# Designing a nanobody against a Bacillaceae DUF1798 protein

The target is a DUF1798 domain-containing protein from Bacillaceae, possibly one domain of it: MSNLYKKTTELIADINEAFHIYKTETKARETEADFYTEVKPFADRIHFRVQEWEPLAREWVITNKPKYLYPIQIKTAAENIGYLGVYVFQKNMKDKRITEMVKSVLYVLNQMKEQMSSDEE

The binder is a 119-residue nanobody that starts as: QVQLQESGGGLVQAGGSLRLSCAASGYISRINYMAWYRQAPGKEREFVAAILSDVMTNYADSVKGRFTISRDNAKNTVYLQMNSLKPEDTAVYYCAADGPGSSSRPGYWGQGTQVTVSS

Modelled complex:
Amino acid sequence: MSNLYKKTTELIADINEAFHIYKTETKARETEADFYTEVKPFADRIHFRVQEWEPLAREWVITNKPKYLYPIQIKTAAENIGYLGVYVFQKNMKDKRITEMVKSVLYVLNQMKEQMSSDEE
Amino acid sequence: QVQLQESGGGLVQAGGSLRLSCAASGYISRINYMAWYRQAPGKEREFVAAILSDVMTNYADSVKGRFTISRDNAKNTVYLQMNSLKPEDTAVYYCAADGPGSSSRPGYWGQGTQVTVSS
């Protein structure tokens, strides 16, 4: 339970970092980010974290039945988190697509964090 | 442990096409990066193509425009579509994936599949 809260909080920070990279670094670049020194380390970190997070999050949703959170949303969020780890480095991605993916993922993560926080007491 | 198994190699005439497959099994949640390497007789193993997070690809200059790496989202399988094959592409082709730890080189390797391109 506290482990899932910590992992959820880490992913929120990762997604905010990903969006920051997209808005401030990727859009300003003249050339593509380097595959092996920039993209892969970041994408691997997010991939590993979301793979650890997803089964715990699914189990928590199934067991606790939080309001407005369902197992399918966990699966979709995990997929989108993984894709964002790479997409935020791509200069030709549409702003609307990245923004909508970030908003969707953060909605799920923040809902989990809020509902887990109300249960910590 | 991850196990990698290549298939699809064989003999083909120059200008022809082959599609290689690599199926991954075992502890596959640790795999985000998959790649193809090749080794011709008497040469060192060299990078061919890689795919990261099912979306980002990287290719050796010698194969750009002719080879395409892809990954099946529903299966733990990576593919190498090889078009416009040349005799110089003759090699044993190896599937590779990241292993545990912080190594910058792939930690898991298949046994290889032979591709022979005749003139």

The target site is mostly helical. Phe35, Tyr36, Val39, Tyr83, Val86 and Tyr87 offer hydrophobic and aromatic surface beside a polar stretch of Lys40, Asp44 and His47. Initially, the binder's CDR2 loop covers much of the hydrophobic part, CDR1 reaches from target Phe35 to Phe48, and Asp98 in CDR3 forms a salt bridge with target Lys40.

Numbering runs sequentially along each chain rather than by an antibody scheme, and every substitution is in the binder. All structures and outcomes here are computed from predicted interfaces, not measured.

Round 1. R30L in CDR1 with T57I in CDR2 scores below the starting design. Binder Arg30 originally lies against target Phe48, while Thr57 only grazes target Phe35. The variant cannot be placed reliably, so there are no new contacts to explain the drop.

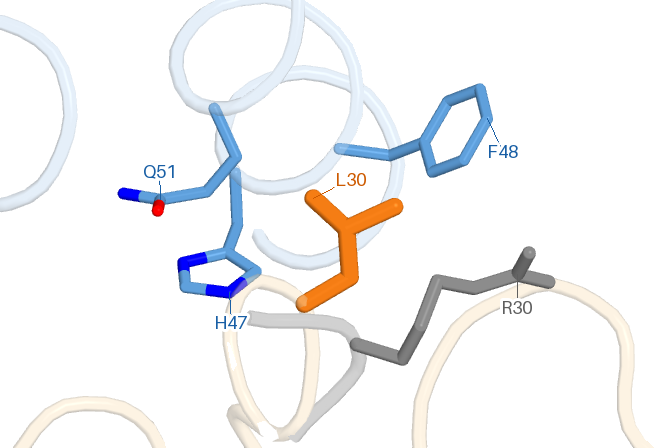
R30L is overlaid on the earlier pose near target His47, Phe48 and Gln51, with the old side chain gray, the new orange and target residues blue. Dashes in these pictures mark polar contacts in a single prediction; some don't hold up in repeat predictions, and the text doesn't count them.

Round 2. N32Y in CDR1 and S53R in CDR2 score above the starting design, and both are kept. Binder Tyr32 gives up asparagine's hydrogen bond to target His47, but still bonds to Asp44 and rests against Ala43, Asp44 and His47. Where serine hardly reached the target, Arg53 hydrogen-bonds to target His47 and the Gly82 backbone and lies along Gly82 and Tyr83. The longer reach of either side chain could explain the gain.

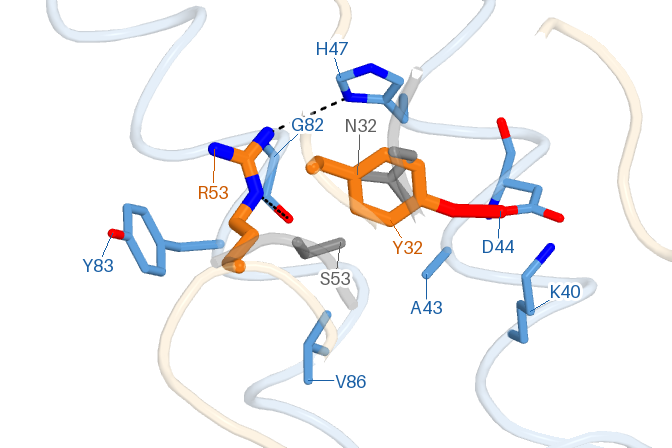
N32Y and S53R are shown with target Asp44, His47, Gly82 and Tyr83.

Round 3. L52N and V55S, both in CDR2, score far below the best design so far. Binder Leu52 had covered target Phe35, Lys40 and Val86, and binder Val55 had met Tyr83, Val86, Tyr87 and Gln90. No dependable pose emerges, plausibly because small polar groups suit this largely hydrophobic surface poorly.

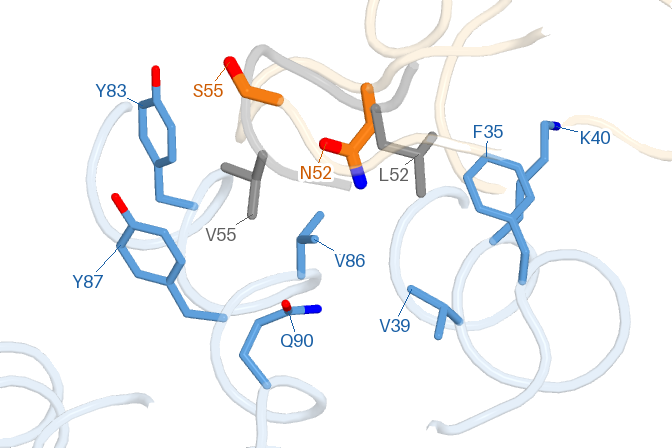
L52N and V55S are overlaid on the earlier pose near target Phe35, Val86 and Tyr87.

Round 4. With V55G and N58Y in CDR2, the design scores far below the best so far. Gly55 loses valine's packing. Tyr58 extends beyond asparagine's contact with target Phe35 to Val39, Val86, Phe89 and Gln90, and bonds to the target's Ala33 backbone. The binder sits differently, so these contacts may come at the expense of the original fit.

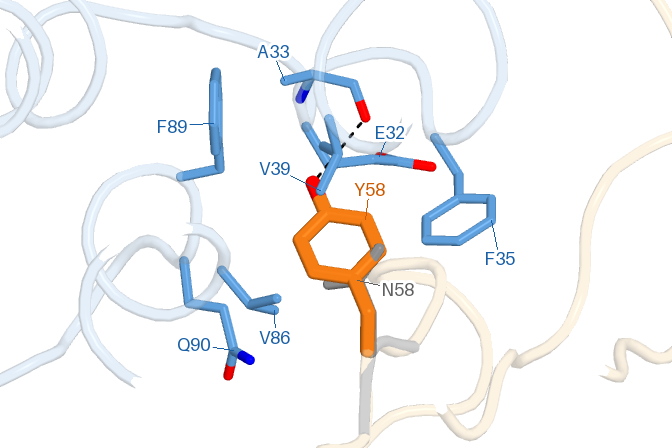
N58Y appears in the new pose with target Ala33, Phe35 and Phe89.

Round 5. L52F with the CDR3 substitution S103T scores below the best design so far. Of leucine's target partners, Phe52 keeps only Phe35, and Thr103 loses a faint contact with target Asp44. The pose shifts, and binder Tyr32 stops packing against target Asp44 and His47. The phenyl ring may be too bulky for leucine's place.

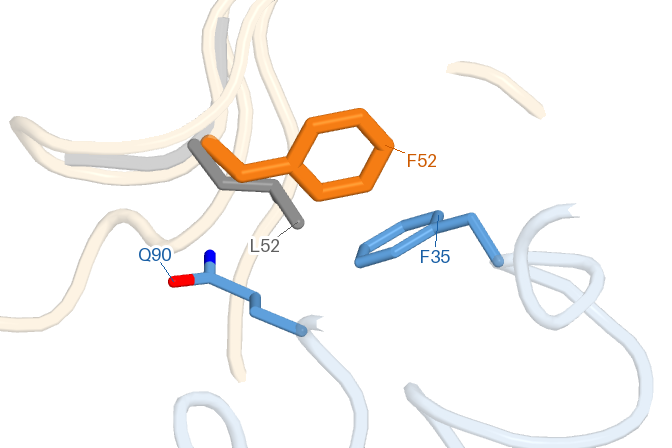
L52F appears in the new pose with target Phe35 and Gln90.

Round 6. Y32H and the CDR3 substitution G101N score far above the best design so far and are carried forward with Arg53. His32 keeps the packing against target Ala43, Asp44 and His47 and a hydrogen bond to Asp44, while Asn101 just brushes target Lys40 and Asp44. Bonds to the target backbone at Asp44 and Gly82 disappear. The smaller ring may fit more comfortably, but the contacts do not explain so large a gain.

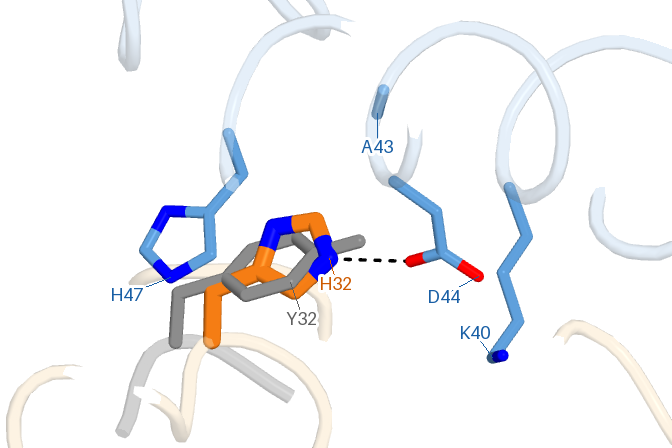
Y32H is shown with target Lys40, Ala43, Asp44 and His47.

Round 7. H32D plus M56F in CDR2 scores far below the best design so far. The prediction settles on no trustworthy pose. Aspartate would put a negative charge beside target Asp44, and phenylalanine replaces a flexible methionine lying against target Phe35 and Val39. Either could be responsible.

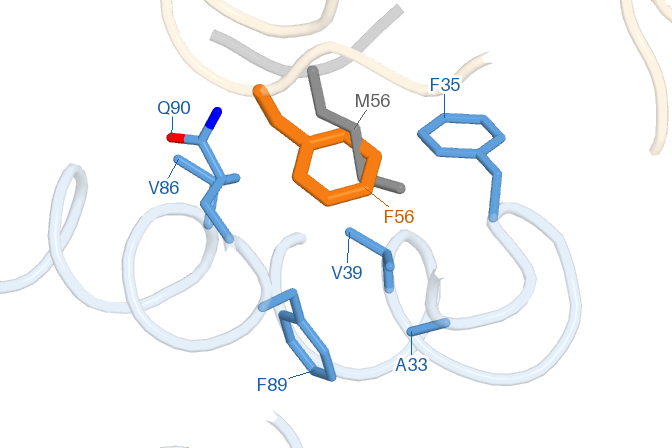
M56F is shown with target Phe35, Val39 and Val86.

Round 8. Together, M56F and N58Y score below the best design so far. In a shifted pose, Phe56 moves to target Gly82, Tyr83, Val86 and Tyr87, while Tyr58 takes over methionine's place on target Phe35 and Val39. Binder Arg53 gains a salt bridge to target Asp44, but His32 loses its hold on that residue, apparently a poor exchange.

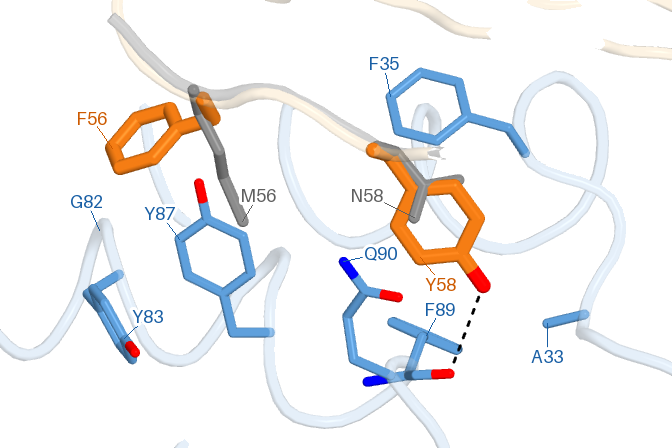
M56F and N58Y appear in the new pose with target Phe35, Tyr83 and Phe89.

Round 9. Pairing H32Y with N58Y scores far below the best design so far. Tyr58 again spreads over the target around Phe35 and Phe89, and the binder again moves. Tyr32 meets target Phe48 instead of histidine's partners, and binder Tyr33 loses its hydrogen bond to target Tyr36. Every Tyr58 variant changes the pose, suggesting that this ring pulls the binder out of position.

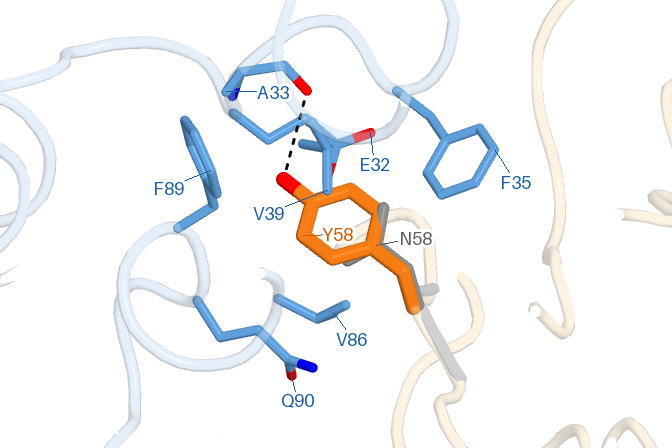
N58Y appears in the new pose with target Phe35, Val39 and Gln90.

Round 10. S29K in CDR1 with L52I scores about level with the best design so far, and neither is kept. Lys29 trades a backbone hydrogen bond to target His47 for one to Gln51 and adds a salt bridge to target Glu54. Ile52 retains all of leucine's partners, so a similar aliphatic side chain seems tolerated.

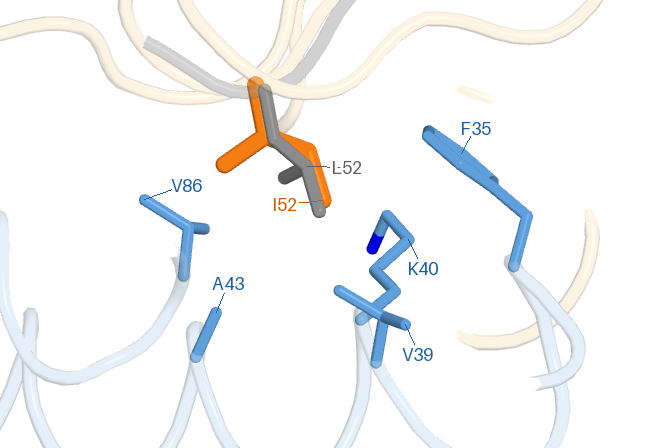
L52I is shown with target Phe35, Lys40 and Val86.

Round 11. H32W and the CDR2 substitution I51M score far below the best design so far. Trp32 still bonds to target Asp44 but no longer packs against it, and Met51, like isoleucine, only skims target Phe35. Binder Arg53 loses its bond to target His47, and binder Pro100 leaves target Phe48. The large indole may disturb its neighbors.

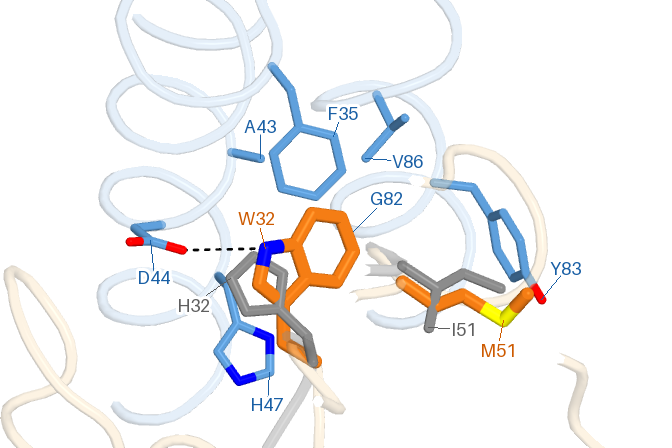
H32W and I51M are shown with target Phe35, Asp44 and His47.

Round 12. A variant carrying R53S and M56F scores far below the best design so far. Ser53 touches target Val86 but lacks arginine's contacts with His47, Gly82 and Tyr83. Binder Asp54 loses its hydrogen bond to target Tyr83, and Val55 its packing against target Tyr83 and Val86. Phe56 reaches more of the target than methionine did, evidently without compensating.

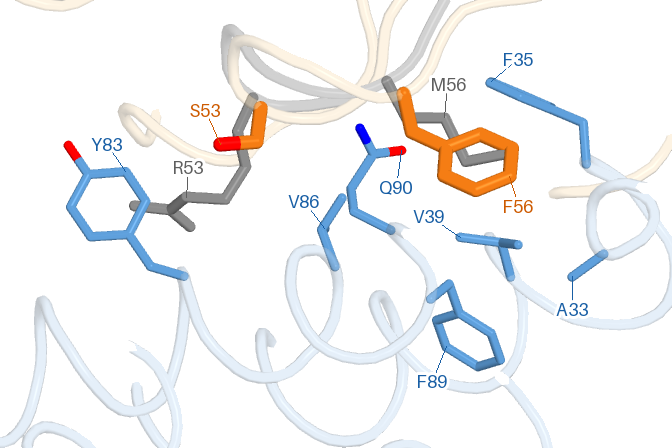
R53S and M56F are shown with target Phe35, Tyr83 and Val86.

Round 13. H32Y with D54G in CDR2 scores far below the best design so far. Tyr32 bonds to target Asp44 much as it did earlier, but lacks the packing against Ala43. Gly54 gives up both a hydrogen bond and packing with target Tyr83. Either substitution may contribute to the loss.

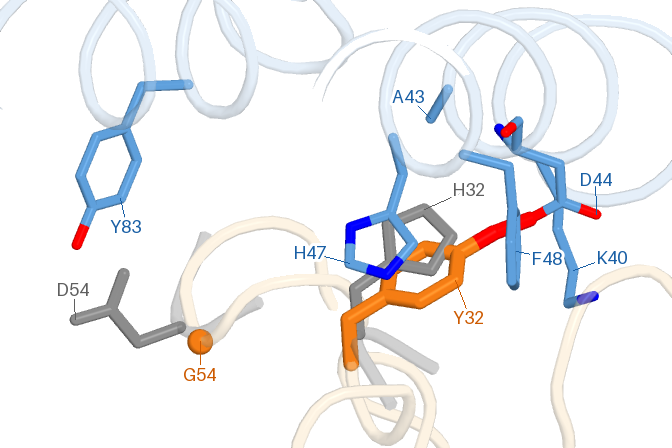
H32Y and D54G are shown with target Asp44, His47 and Tyr83.

Round 14. Combining H32Y and M56F scores far below the best design so far. Larger side chains replace both the histidine at target Asp44 and the methionine at target Phe35 and Val39. With the binder's placement uncertain, crowding is only a possible explanation.

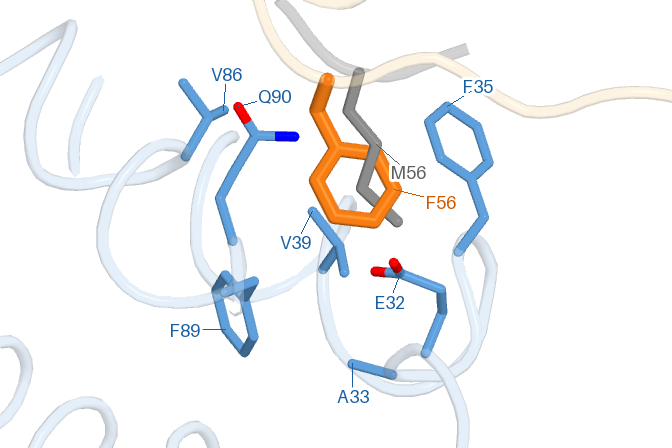
M56F is shown with target Phe35, Val39 and Phe89.

Round 15. N58L and the CDR3 substitution S102N score far below the best design so far. Binder Asn58 had rested on target Phe35, while Ser102 lightly touched target Lys40, Pro41 and Asp44. Leucine might seem a natural partner for phenylalanine, but no reliable pose results and the cause stays unclear.

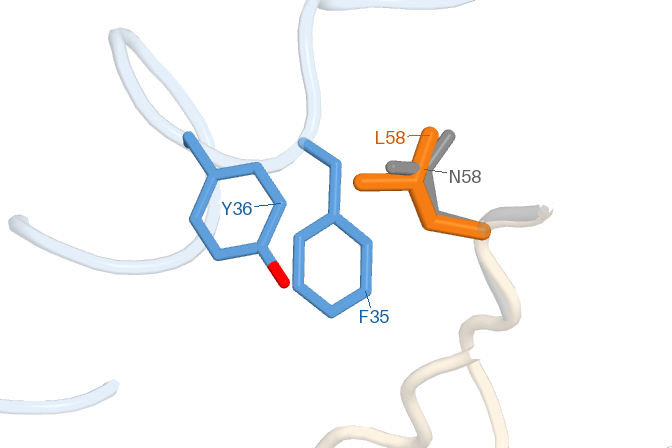
N58L is overlaid on the earlier pose near target Phe35 and Tyr36.

Round 16. With V55Y and M56L, the design scores far below the best so far. It has no convincing pose. Tyrosine may overfill valine's place against target Tyr83, Val86 and Tyr87, and branched leucine may not follow methionine's path to target Phe35 and Val39.

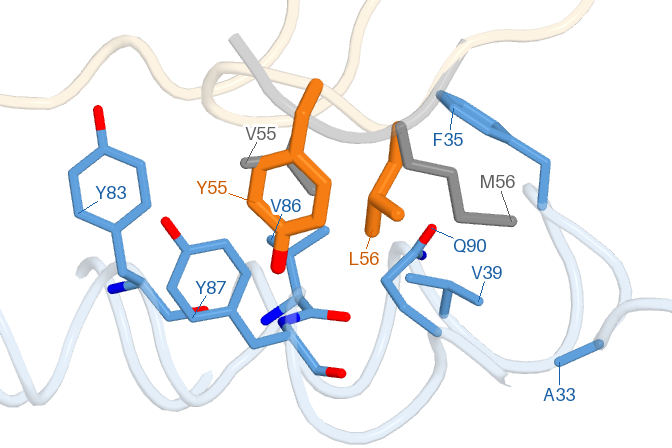
V55Y and M56L are overlaid on the earlier pose near target Phe35, Val86 and Tyr87.

Round 17. Y33D in CDR1 plus N58V scores far below the best design so far. Binder Tyr33 had covered target Phe35, Tyr36 and Lys40 and bonded to Tyr36. Asp33 instead forms a salt bridge with target Lys40, but sits near the like-charged Asp44. Val58 still meets target Phe35, yet the pose shifts and binder His32 leaves target Ala43 and Asp44. Lost aromatic packing and charge repulsion are both plausible causes.

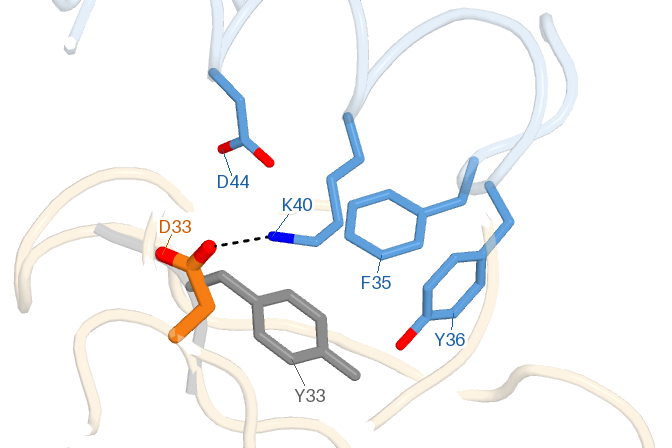
Y33D is shown with target Phe35, Tyr36, Lys40 and Asp44.

Round 18. I51P and S102G score far below the best design so far. Both original residues make only marginal target contact, yet the variant cannot be positioned with confidence. The cause may lie within the binder, since proline can distort a strand and glycine can loosen a loop.

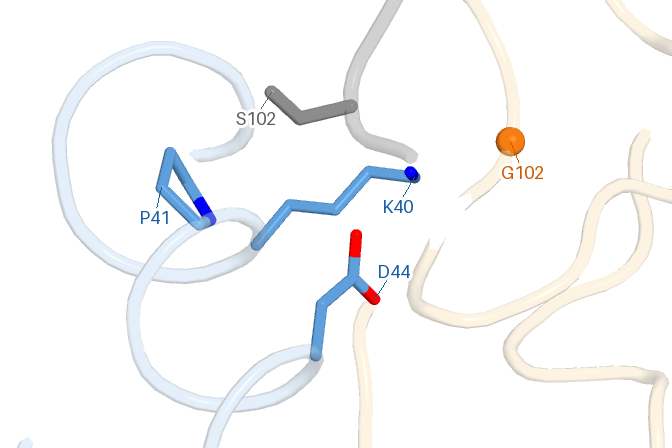
S102G is overlaid on the earlier pose near target Lys40, Pro41 and Asp44.

Round 19. L52F with N58W scores far below the best design so far. Both binder positions had contacted target Phe35, and no credible pose remains. Two large rings may be more than the space around that residue can hold.

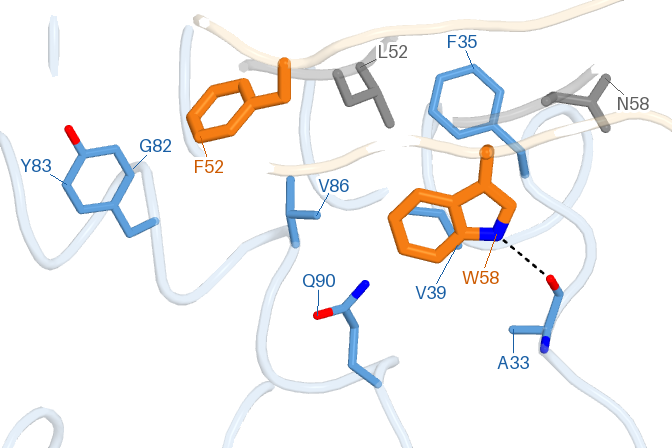
L52F and N58W are shown with target Phe35, Val39 and Val86.

The best design overall comes from round 6. It differs from the start by N32H, S53R and G101N, scores far above it and has a confidently predicted interface. Its sequence is: QVQLQESGGGLVQAGGSLRLSCAASGYISRIHYMAWYRQAPGKEREFVAAILRDVMTNYADSVKGRFTISRDNAKNTVYLQMNSLKPEDTAVYYCAADGPNSSSRPGYWGQGTQVTVSS

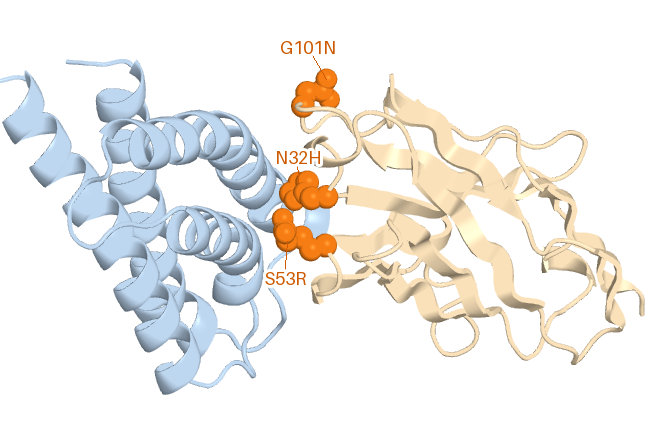
The final complex shows the target in pale blue and the binder in pale orange, with N32H, S53R and G101N as orange spheres.

Because substitutions always came in pairs, preferences at single positions are inferences. At the target's polar stretch, the predictions favor a compact hydrogen-bonding ring, histidine, at binder position 32 against target Asp44, and a long arginine at 53 spanning target His47 and Tyr83. They also favor keeping binder Asp54 bonded to target Tyr83 and aromatic Tyr33 on target Phe35, Tyr36 and Lys40. Binder Asn101 belongs to the best design, though its role is unclear.

Over the hydrophobic patch, the predictions favor moderately sized binder side chains: leucine or isoleucine at 52, valine at 55 and methionine at 56, with a small asparagine at 58. They disfavor aromatic rings at these positions, small polar replacements at 52 and 55, aspartate at 32 or 33, and proline at 51. Extra contacts at one position do not appear to help when they displace the rest of the interface.